The target is 4a-hydroxytetrahydrobiopterin dehydratase from a Betaproteobacteria bacterium.

Target sequence: MTANLKQSIDPNVFVDRLQAALSSMEIHNQAWRIRDTGTMIERHFHFADFRSGFAFMAHMALFSEHLDHHPSWTQDYKNLLITLQTHDLGGLSELDLQWAVEAERLFCTNTR

Starting nanobody, numbered sequentially along the chain: EVQLVESGGGLVQAGGSLRLSCVASGITVSNNEFAWYRQPPGNERDWVATIDPDREYYADSVKGRFTVSRDNAKNTLYLQMNSLEPEDTATYYCWDYDREIWGQGTLVTVSS

Backbone model:
């Protein structure tokens, strides 16, 4: 049986799994931060212009609908601050991981 | 070859101030985008501030206490840190968004 997508993941395991997934895609950053004693994960992106940040958000909004899992985020001009959690669990799950991986894939591909 | 070299770290008492420098070579600091990040002992890198040609951006935890700036004549970025708290203890890195390179970091220790 594969992992339950809405099952809580220990924060240390979550970080290790995220880093492994990003490394398999040749993405070598440490830009995701655990927040609120392991219940949330946070990422800051900076874009070359407002339009690029908005386009990134549009893609991720559609992906969020596909997953039925949505971030909390704030765009301030060229900056985008994202927080993720699985509210029902009060923590992190596979859904947060899948969302984070897709965000990094998109950022690496489209903004370079 | 583009390089970033941080300096100015050290031991400072809580409530004190410190100015960090990031000297760039191989790229000019004018008209480019840079950030300061910090990595507390045993934790992930945490975004602190970003400077681009249009604006400066700050993490909520440092707003009003930290100021990012640049000196184009010296090809140097600065992070002025005031009202330092023990929670500001970290290795501070500068980051070049365009070339996606880090500096080697400078350690700041804030004693209570």
């Amino acid at each position: 049986m594969t992992a339950n997508l809405k099952q809580s993941i220990d924060p240390n395991v979550f970080v290790d799994r995220l880093q492994a997934a990003l490394s398999s895609m040749e993405i070598h950053n440490q830009a995701w931060r655990i927040r609120d004693t392991g219940t949330m994960i946070e990422r800051h992106f900076h874009f070359a212009d407002f339009r690029s940040g908005f386009a990134f958000m549009a893609h991720m909004a559609l992906f969020s609908e596909h997953l039925d899992h949505h971030p909390s985020w704030t765009q301030d001009y060229k900056n985008l601050l994202i927080t993720l959690q699985t509210h029902d669990l009060g923590g992190l799950s596979e859904l947060d991981l899948q969302w984070a991986v897709e965000a990094e894939r998109l950022f690496c591909t489209n903004t370079r | 070859e583009v390089q970033l070299v941080e300096s100015g770290g050290g031991l400072v008492q809580a409530g004190g101030s410190l100015r960090l420098s990031c000297v760039a070579s191989g790229i000019t600091v004018s008209n480019n985008e840079f950030a300061w990040y910090r990595q507390p002992p045993g934790n992930e890198r945490d975004w602190v501030a970003t400077i681009d040609p249009d604006r400066e951006y700050y993490a909520d935890s440092v707003k009003g206490r930290f100021t990012v700036s640049r000196d184009n004549a010296k090809n140097t970025l600065y992070l002025q840190m005031n009202s330092l708290e023990p929670e500001d203890t970290a290795t501070y890195y500068c980051w070049d968004y365009d070339r996606e390179i880090w500096g080697q970091g400078t350690l700041v220790t804030v004693s209570s």

All structures and outcomes described here were computed, and none was measured in an experiment.

## Design 1: E33→D and E100→Q

The nanobody's E33, in CDR1, lay against target H46, while E100, in CDR3, had no consistent partner. Introducing E33→D and E100→Q was predicted to raise binding, and both were carried forward. D33 stayed against target H46 and added a hydrogen bond to it, whereas Q100 still made no lasting contact. The shorter acid may place its carboxylate better against the imidazole, although neither change was tested alone.

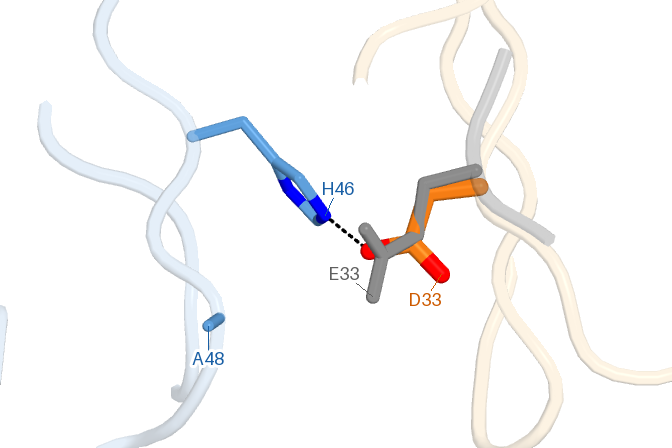
E33→D near target H46 and A48, with the old side chain gray, the new one orange and target residues blue. Here and below, any dashes link polar atoms that lie close in one sampled model; the text follows the consensus of the predictions, so the two can differ.

## Design 2: D52→S and R55→K

In CDR2, D52 touched target H46 and formed a salt bridge with target K78, while R55 paired with target D76 and leaned on target Y77. D52→S with R55→K gave a far worse predicted binder and was dropped. The nanobody could no longer be placed reliably. Serine removes a charge and lysine lacks arginine's flat guanidinium group, so either salt bridge might have suffered.

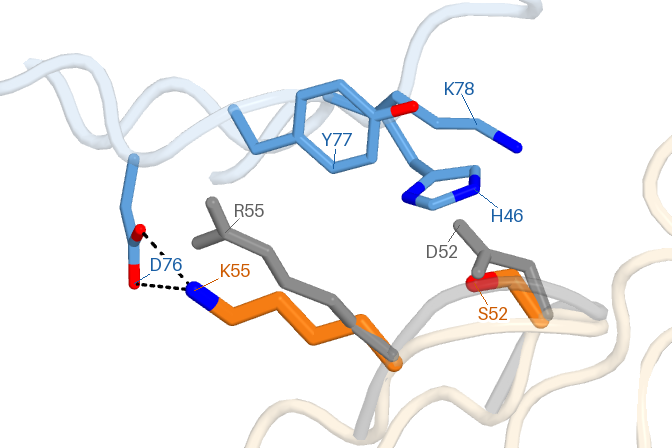
D52→S and R55→K with target H46, D76, Y77 and K78.

## Design 3: T50→S

T50, in CDR2, rested on target H46. Following T50→S, the modelled complex was more stable, and this became the best design so far. S50 only grazed target H44 and H46, but the nanobody's Y57 gained contact with target D76. Removing threonine's methyl group may have let CDR2 settle more closely onto the target's strands.

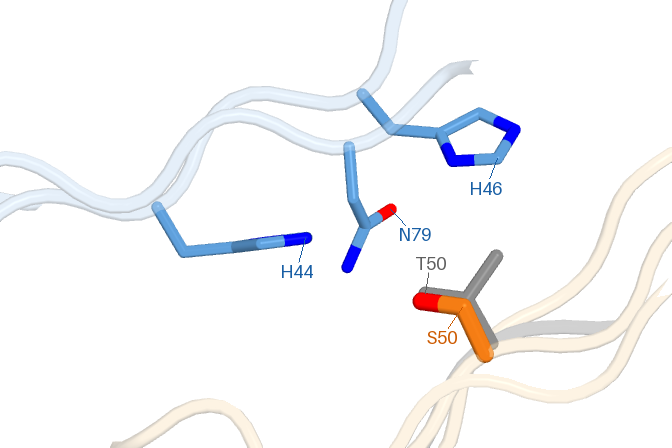
T50→S beside target H44, H46 and N79.

## Design 4: Y57→A

Y57, in CDR2, spread across target H46, D76, Y77 and N79. Introducing Y57→A left predicted binding about the same, and tyrosine was retained. Alanine reached only target N79. For all the surface it covered, the ring apparently contributed little net stability.

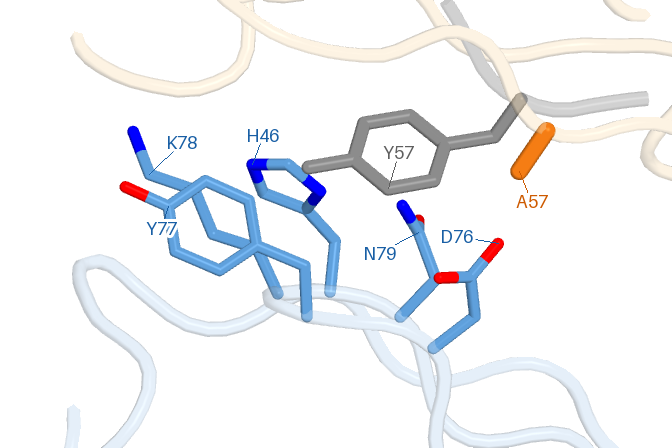
Y57→A among target H46, D76, Y77, K78 and N79.

## Design 5: D52→N and D54→E

In the best design so far, CDR2's D52 lay against target K78, and D54 touched and hydrogen-bonded to target Y77. D52→N with D54→E made a far worse binder in the prediction, with no dependable placement, and was discarded. Neutralizing an acid beside the lysine could have been costly, as could lengthening the one at the tyrosine. This pair alone could not distinguish them.

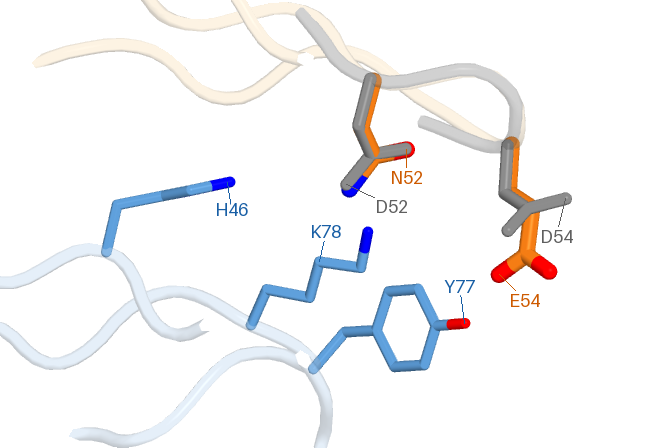
D52→N and D54→E laid onto the earlier pose, with target H46, Y77 and K78.

## Design 6: D54→E and Y57→A

The nanobody's D54 and Y57 both contacted target Y77, the aspartate through a hydrogen bond. Following D54→E and Y57→A, the computed complex was about equally stable, and neither was adopted. E54 touched target Y77 without the hydrogen bond, and A57 touched target N79. The nanobody's D52 also reached target Y77, while its D60 approached the like-charged target E42. Tolerance of E54 here suggests that D52→N was the more damaging change in design 5.

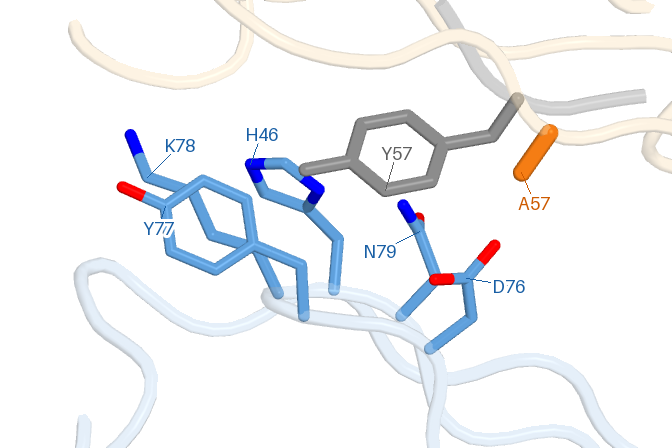
Y57→A with target H46, D76, Y77, K78 and N79.

## Design 7: S50→Q and R55→F

In CDR2, S50 brushed target H44 and H46, and R55 engaged target D76 and Y77. Introducing S50→Q and R55→F was predicted to lower binding sharply, so both were set aside. No reliable complex emerged. Glutamine may crowd a position where serine had outperformed threonine, and phenylalanine cannot replace a salt bridge.

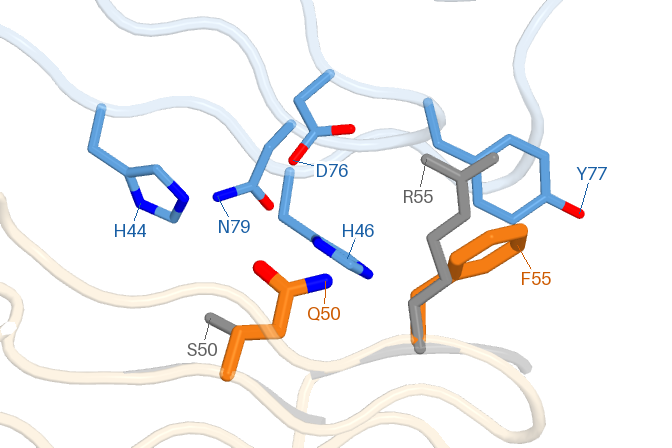
S50→Q and R55→F laid onto the earlier pose, with target H44, H46, D76 and Y77.

## Design 8: D33→E and S50→Q

The nanobody's D33 hydrogen-bonded to target H46 and by now formed a salt bridge with target K78, while S50 sat lightly against the same histidine. D33→E with S50→Q yielded a far worse predicted binder, without a convincing placement, and was rejected. Glutamate at 33 had been compatible with the starting complex, so suspicion falls more on Q50, although both longer side chains may have crowded the site.

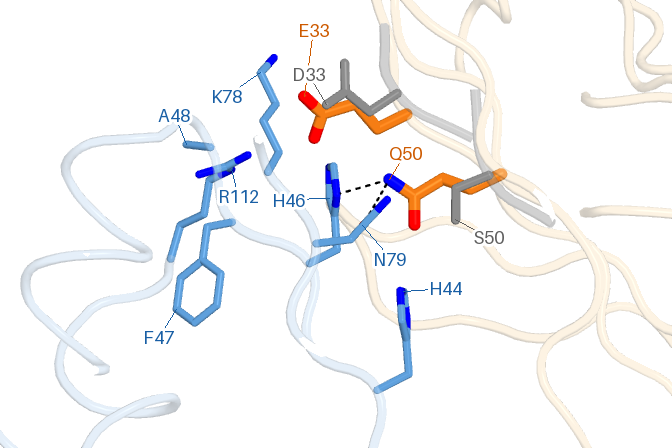
D33→E and S50→Q near target H44, H46, K78 and N79.

## Design 9: Y57→F and Y97→D

Y57 in CDR2 and Y97 in CDR3 both lay against target H46. Following Y57→F and Y97→D, the complex was predicted to be far less stable, and both tyrosines stayed. The docking was too uncertain to assign contacts. Replacing a ring with a short acid is more drastic than removing a hydroxyl, which makes position 97 the likelier cause.

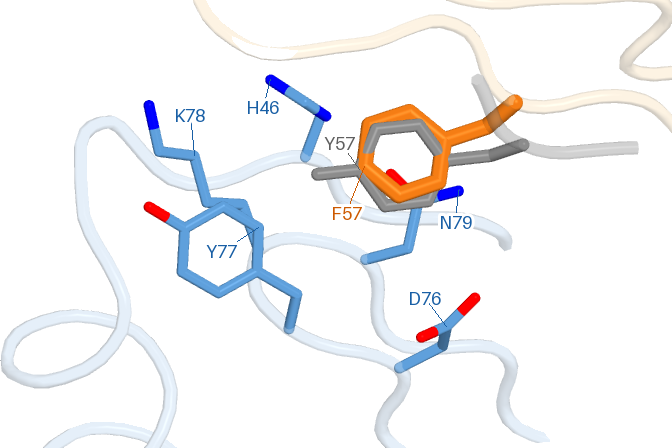
Y57→F beside target H46, D76, Y77 and N79.

## Design 10: D33→Q and D52→Q

The nanobody's D33 and D52 both met target K78, with D33 also bonding to target H46. Introducing D33→Q and D52→Q greatly lowered predicted binding, and the pair was dropped. No trustworthy arrangement remained. Both acids beside the lysine had become longer, neutral amides, so lost attraction and added bulk are each plausible explanations.

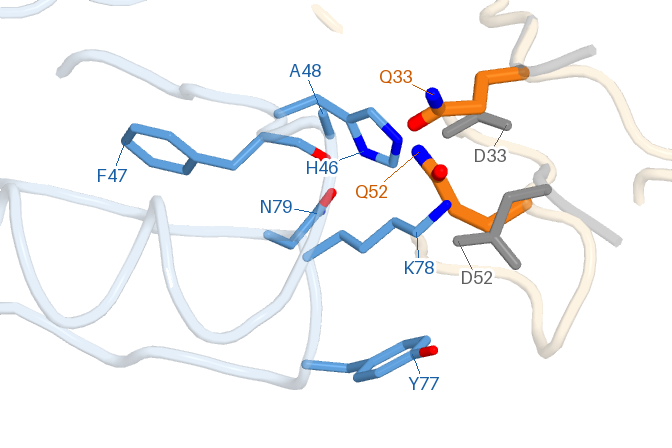
D33→Q and D52→Q laid onto the earlier pose, with target H46, Y77, K78 and N79.

## Design 11: D33→W and Y57→H

CDR1's D33 made polar contacts with target H46 and K78, and CDR2's Y57 covered target H46, D76, Y77 and N79. D33→W with Y57→H was a far worse binder as modelled and was not kept. Its position on the target was unresolved. A bulky indole seems a poor substitute for a small acid here, though the histidine may also have contributed.

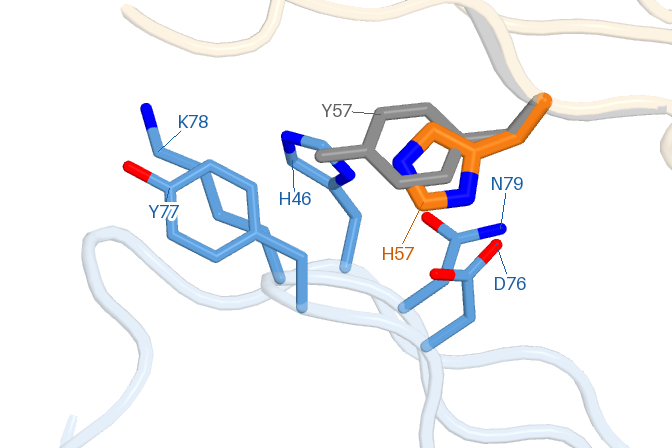
Y57→H laid onto the earlier pose, with target H46, D76, Y77 and N79.

## Design 12: Y57→M

The nanobody's Y57 ring spanned target H46 and the region from D76 to N79. Following Y57→M, the predicted complex was less stable, and tyrosine remained. Methionine lay against target N79 and L81, and the nanobody shifted. Its W47 gained a hydrogen bond to target H44, and its D52 left target K78 and bonded to target H46 and N79. The hydrogen bonds from D33 to target H46 and from D54 to target Y77 disappeared. Since alanine had been tolerated, the cost probably came from this rearrangement more than from losing the ring.

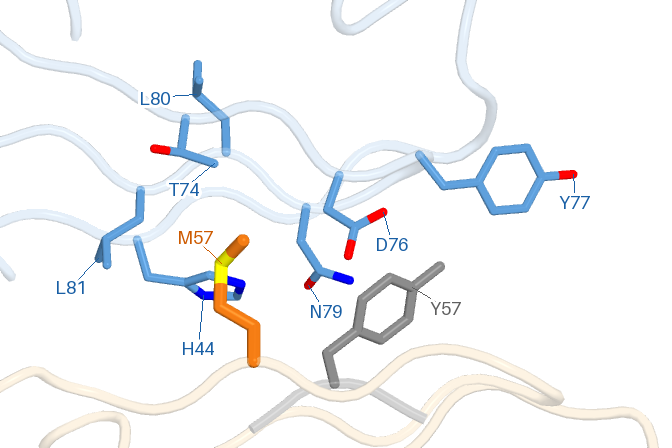
Y57→M with target H44, D76, Y77, N79 and L81.

## Design 13: Y97→L

Y97 was CDR3's contact with target H46. Introducing Y97→L was predicted to lower binding greatly, and it was discarded. Leucine touched target H46, F47 and A48. The framework gained contacts too, Y37 and R45 with target A31 and E44 with target V15. In CDR2, however, D54 no longer packed against target Y77, nor Y57 against target D76. The aromatic ring may help seat the nanobody, a role the added contacts apparently could not fill.

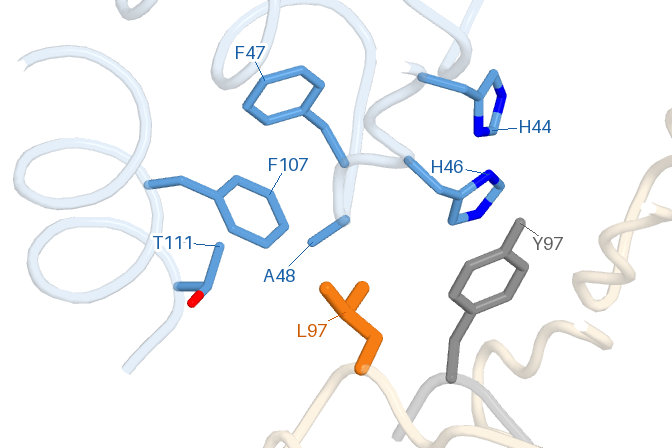
Y97→L near target H44, H46, F47 and A48.

## Design 14: D33→L and Y57→F

The nanobody's D33 and Y57 shared target H46, and D33 also paired with target K78. D33→L with Y57→F produced a far worse predicted binder that could not be docked with confidence, and both were dropped. Leucine offers neither the charge nor the hydrogen bonding of aspartate, a plausible cause, although its effect was not separated from that of F57.

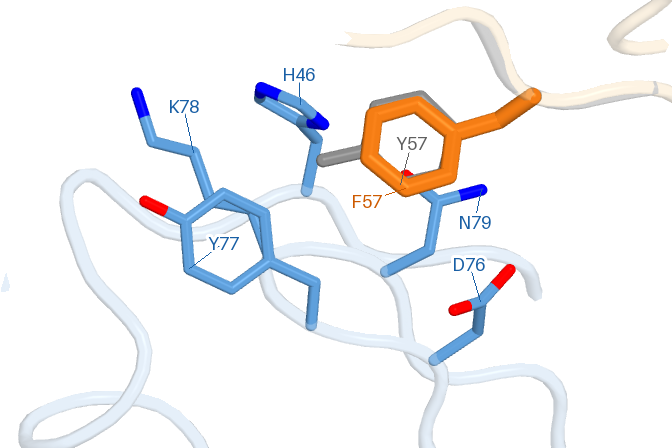
Y57→F laid onto the earlier pose, with target H46, D76, Y77 and N79.

## Design 15: E56→T and D98→E

Neither E56 in CDR2 nor D98 in CDR3 touched the target consistently. Following E56→T and D98→E, the computed complex was more stable, making this the best design so far. The new side chains had no lasting partners either, so the contacts do not explain the gain, and neither change can be credited alone.

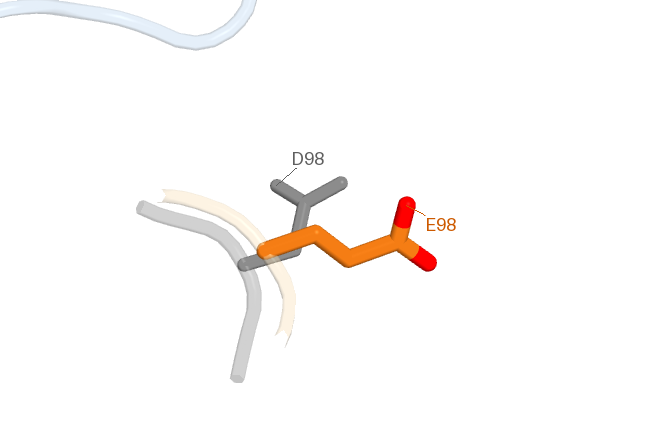
D98→E, with no target residue close enough to be drawn.

## Design 16: R55→S

CDR2's R55 still formed its salt bridge with target D76 and rested on target Y77. Introducing R55→S sharply lowered predicted binding, so arginine stayed. Serine held neither partner. The nanobody's D54 also lost its hydrogen bond to target Y77, and Y57 left target H46, although D52 gained a bond to that histidine. Arginine's charge and reach probably anchor this part of the loop.

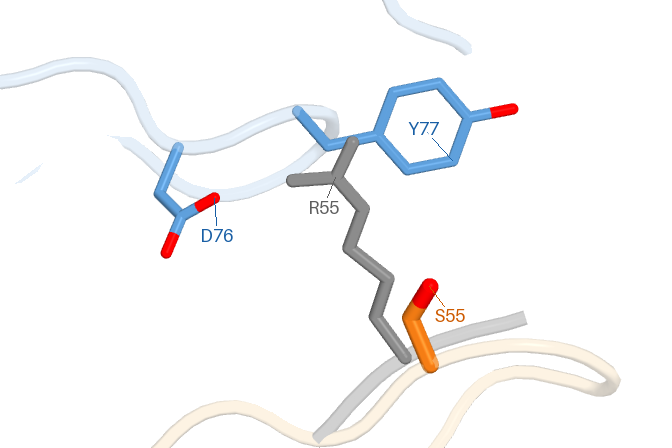
R55→S beside target D76 and Y77.

## Design 17: D52→Y

D52, in CDR2, sat against target K78. D52→Y gave a far worse binder by prediction and was rejected. There was no dependable complex to inspect. A large neutral ring probably fits poorly beside the lysine, and the earlier paired changes to serine, asparagine and glutamine were also consistent with a need for the acid.

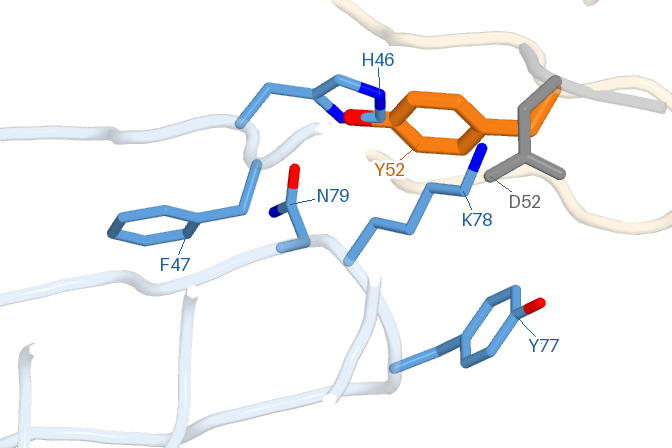
D52→Y laid onto the earlier pose, with target H46, Y77, K78 and N79.

## Design 18: S50→T and Y57→F

The nanobody's S50 skimmed target H44, H46 and N79, while Y57 covered target H46, D76, Y77 and N79. Following S50→T and Y57→F, the modelled complex was less stable, and neither was kept. T50 made the same light contacts, but F57 exchanged target H46 and Y77 for H44 and L81. The nanobody's D52 traded target K78 for a hydrogen bond to target H46, and D54 lost target Y77. This agrees with the earlier preference for serine, though the missing tyrosine hydroxyl may also matter.

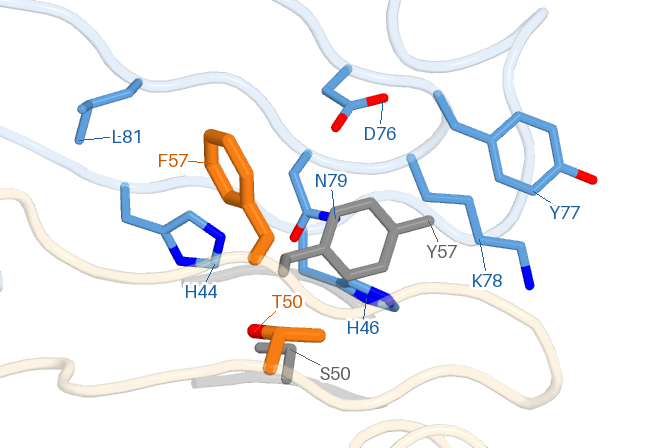
S50→T and Y57→F with target H44, H46, D76, N79 and L81.

## Design 19: R55→P

R55 tied CDR2 to target D76 and Y77. Introducing R55→P was predicted to lower binding, and it was not adopted. Proline kept contact with target Y77 but could not form the salt bridge. The nanobody's D33 lost its hydrogen bond to target H46, and D54 came away from target Y77. Meanwhile S50 and D52 gained hydrogen bonds to target N79 and H46, respectively, and E44 reached target Q30. Staying against the tyrosine may explain why proline cost less than serine.

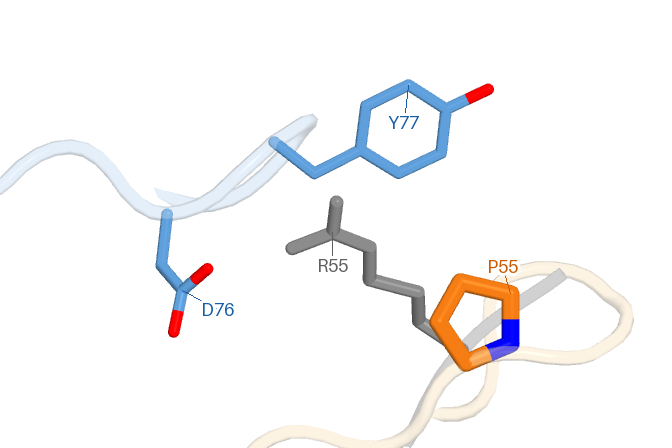
R55→P beside target D76 and Y77.

## The final design

The best overall was design 15, carrying E33→D, T50→S, E56→T, D98→E and E100→Q. It was predicted to bind far better than the starting nanobody, with a confidently modelled interface.

Final sequence: EVQLVESGGGLVQAGGSLRLSCVASGITVSNNDFAWYRQPPGNERDWVASIDPDRTYYADSVKGRFTVSRDNAKNTLYLQMNSLEPEDTATYYCWDYERQIWGQGTLVTVSS

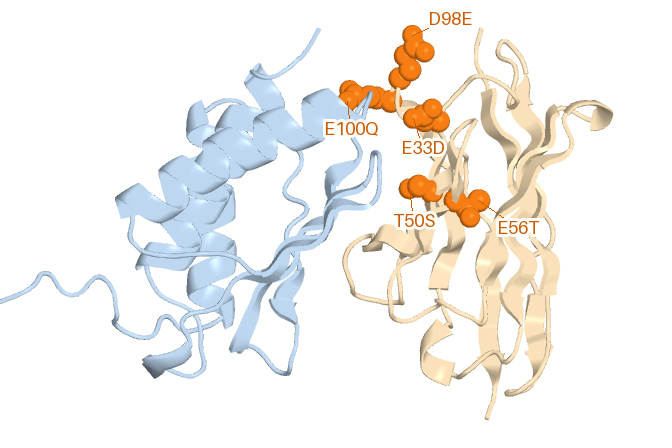
The final complex, with the target pale blue, the nanobody pale orange and side chains that differ from the start as orange spheres.

## What this target wants

The predictions favored a binder that surrounds target H46 and grips the stretch from target D76 to N79. Single changes gave the clearest support to arginine at binder position 55, facing target D76 and Y77; aspartate at 52, beside target K78; tyrosine at 97, against target H46; and a small serine at 50. Aspartate at 33, linking target H46 and K78, also appeared favored, though it was only ever changed in pairs.

Binder positions 54 and 57 were more forgiving, accepting glutamate and alanine respectively. The framework contributed contacts that were never tested by substitution: E44 and R45 with target R33, D46 in a salt bridge with target R35, and W47 against target H44 and N79.

The predictions argued against neutralizing or enlarging the acids at 33 and 52, adding bulk at 50, giving up the arginine at 55 or the ring at 97, and placing methionine at 57. New contacts elsewhere generally did not make up for loosening the hold on target H46, Y77 and K78.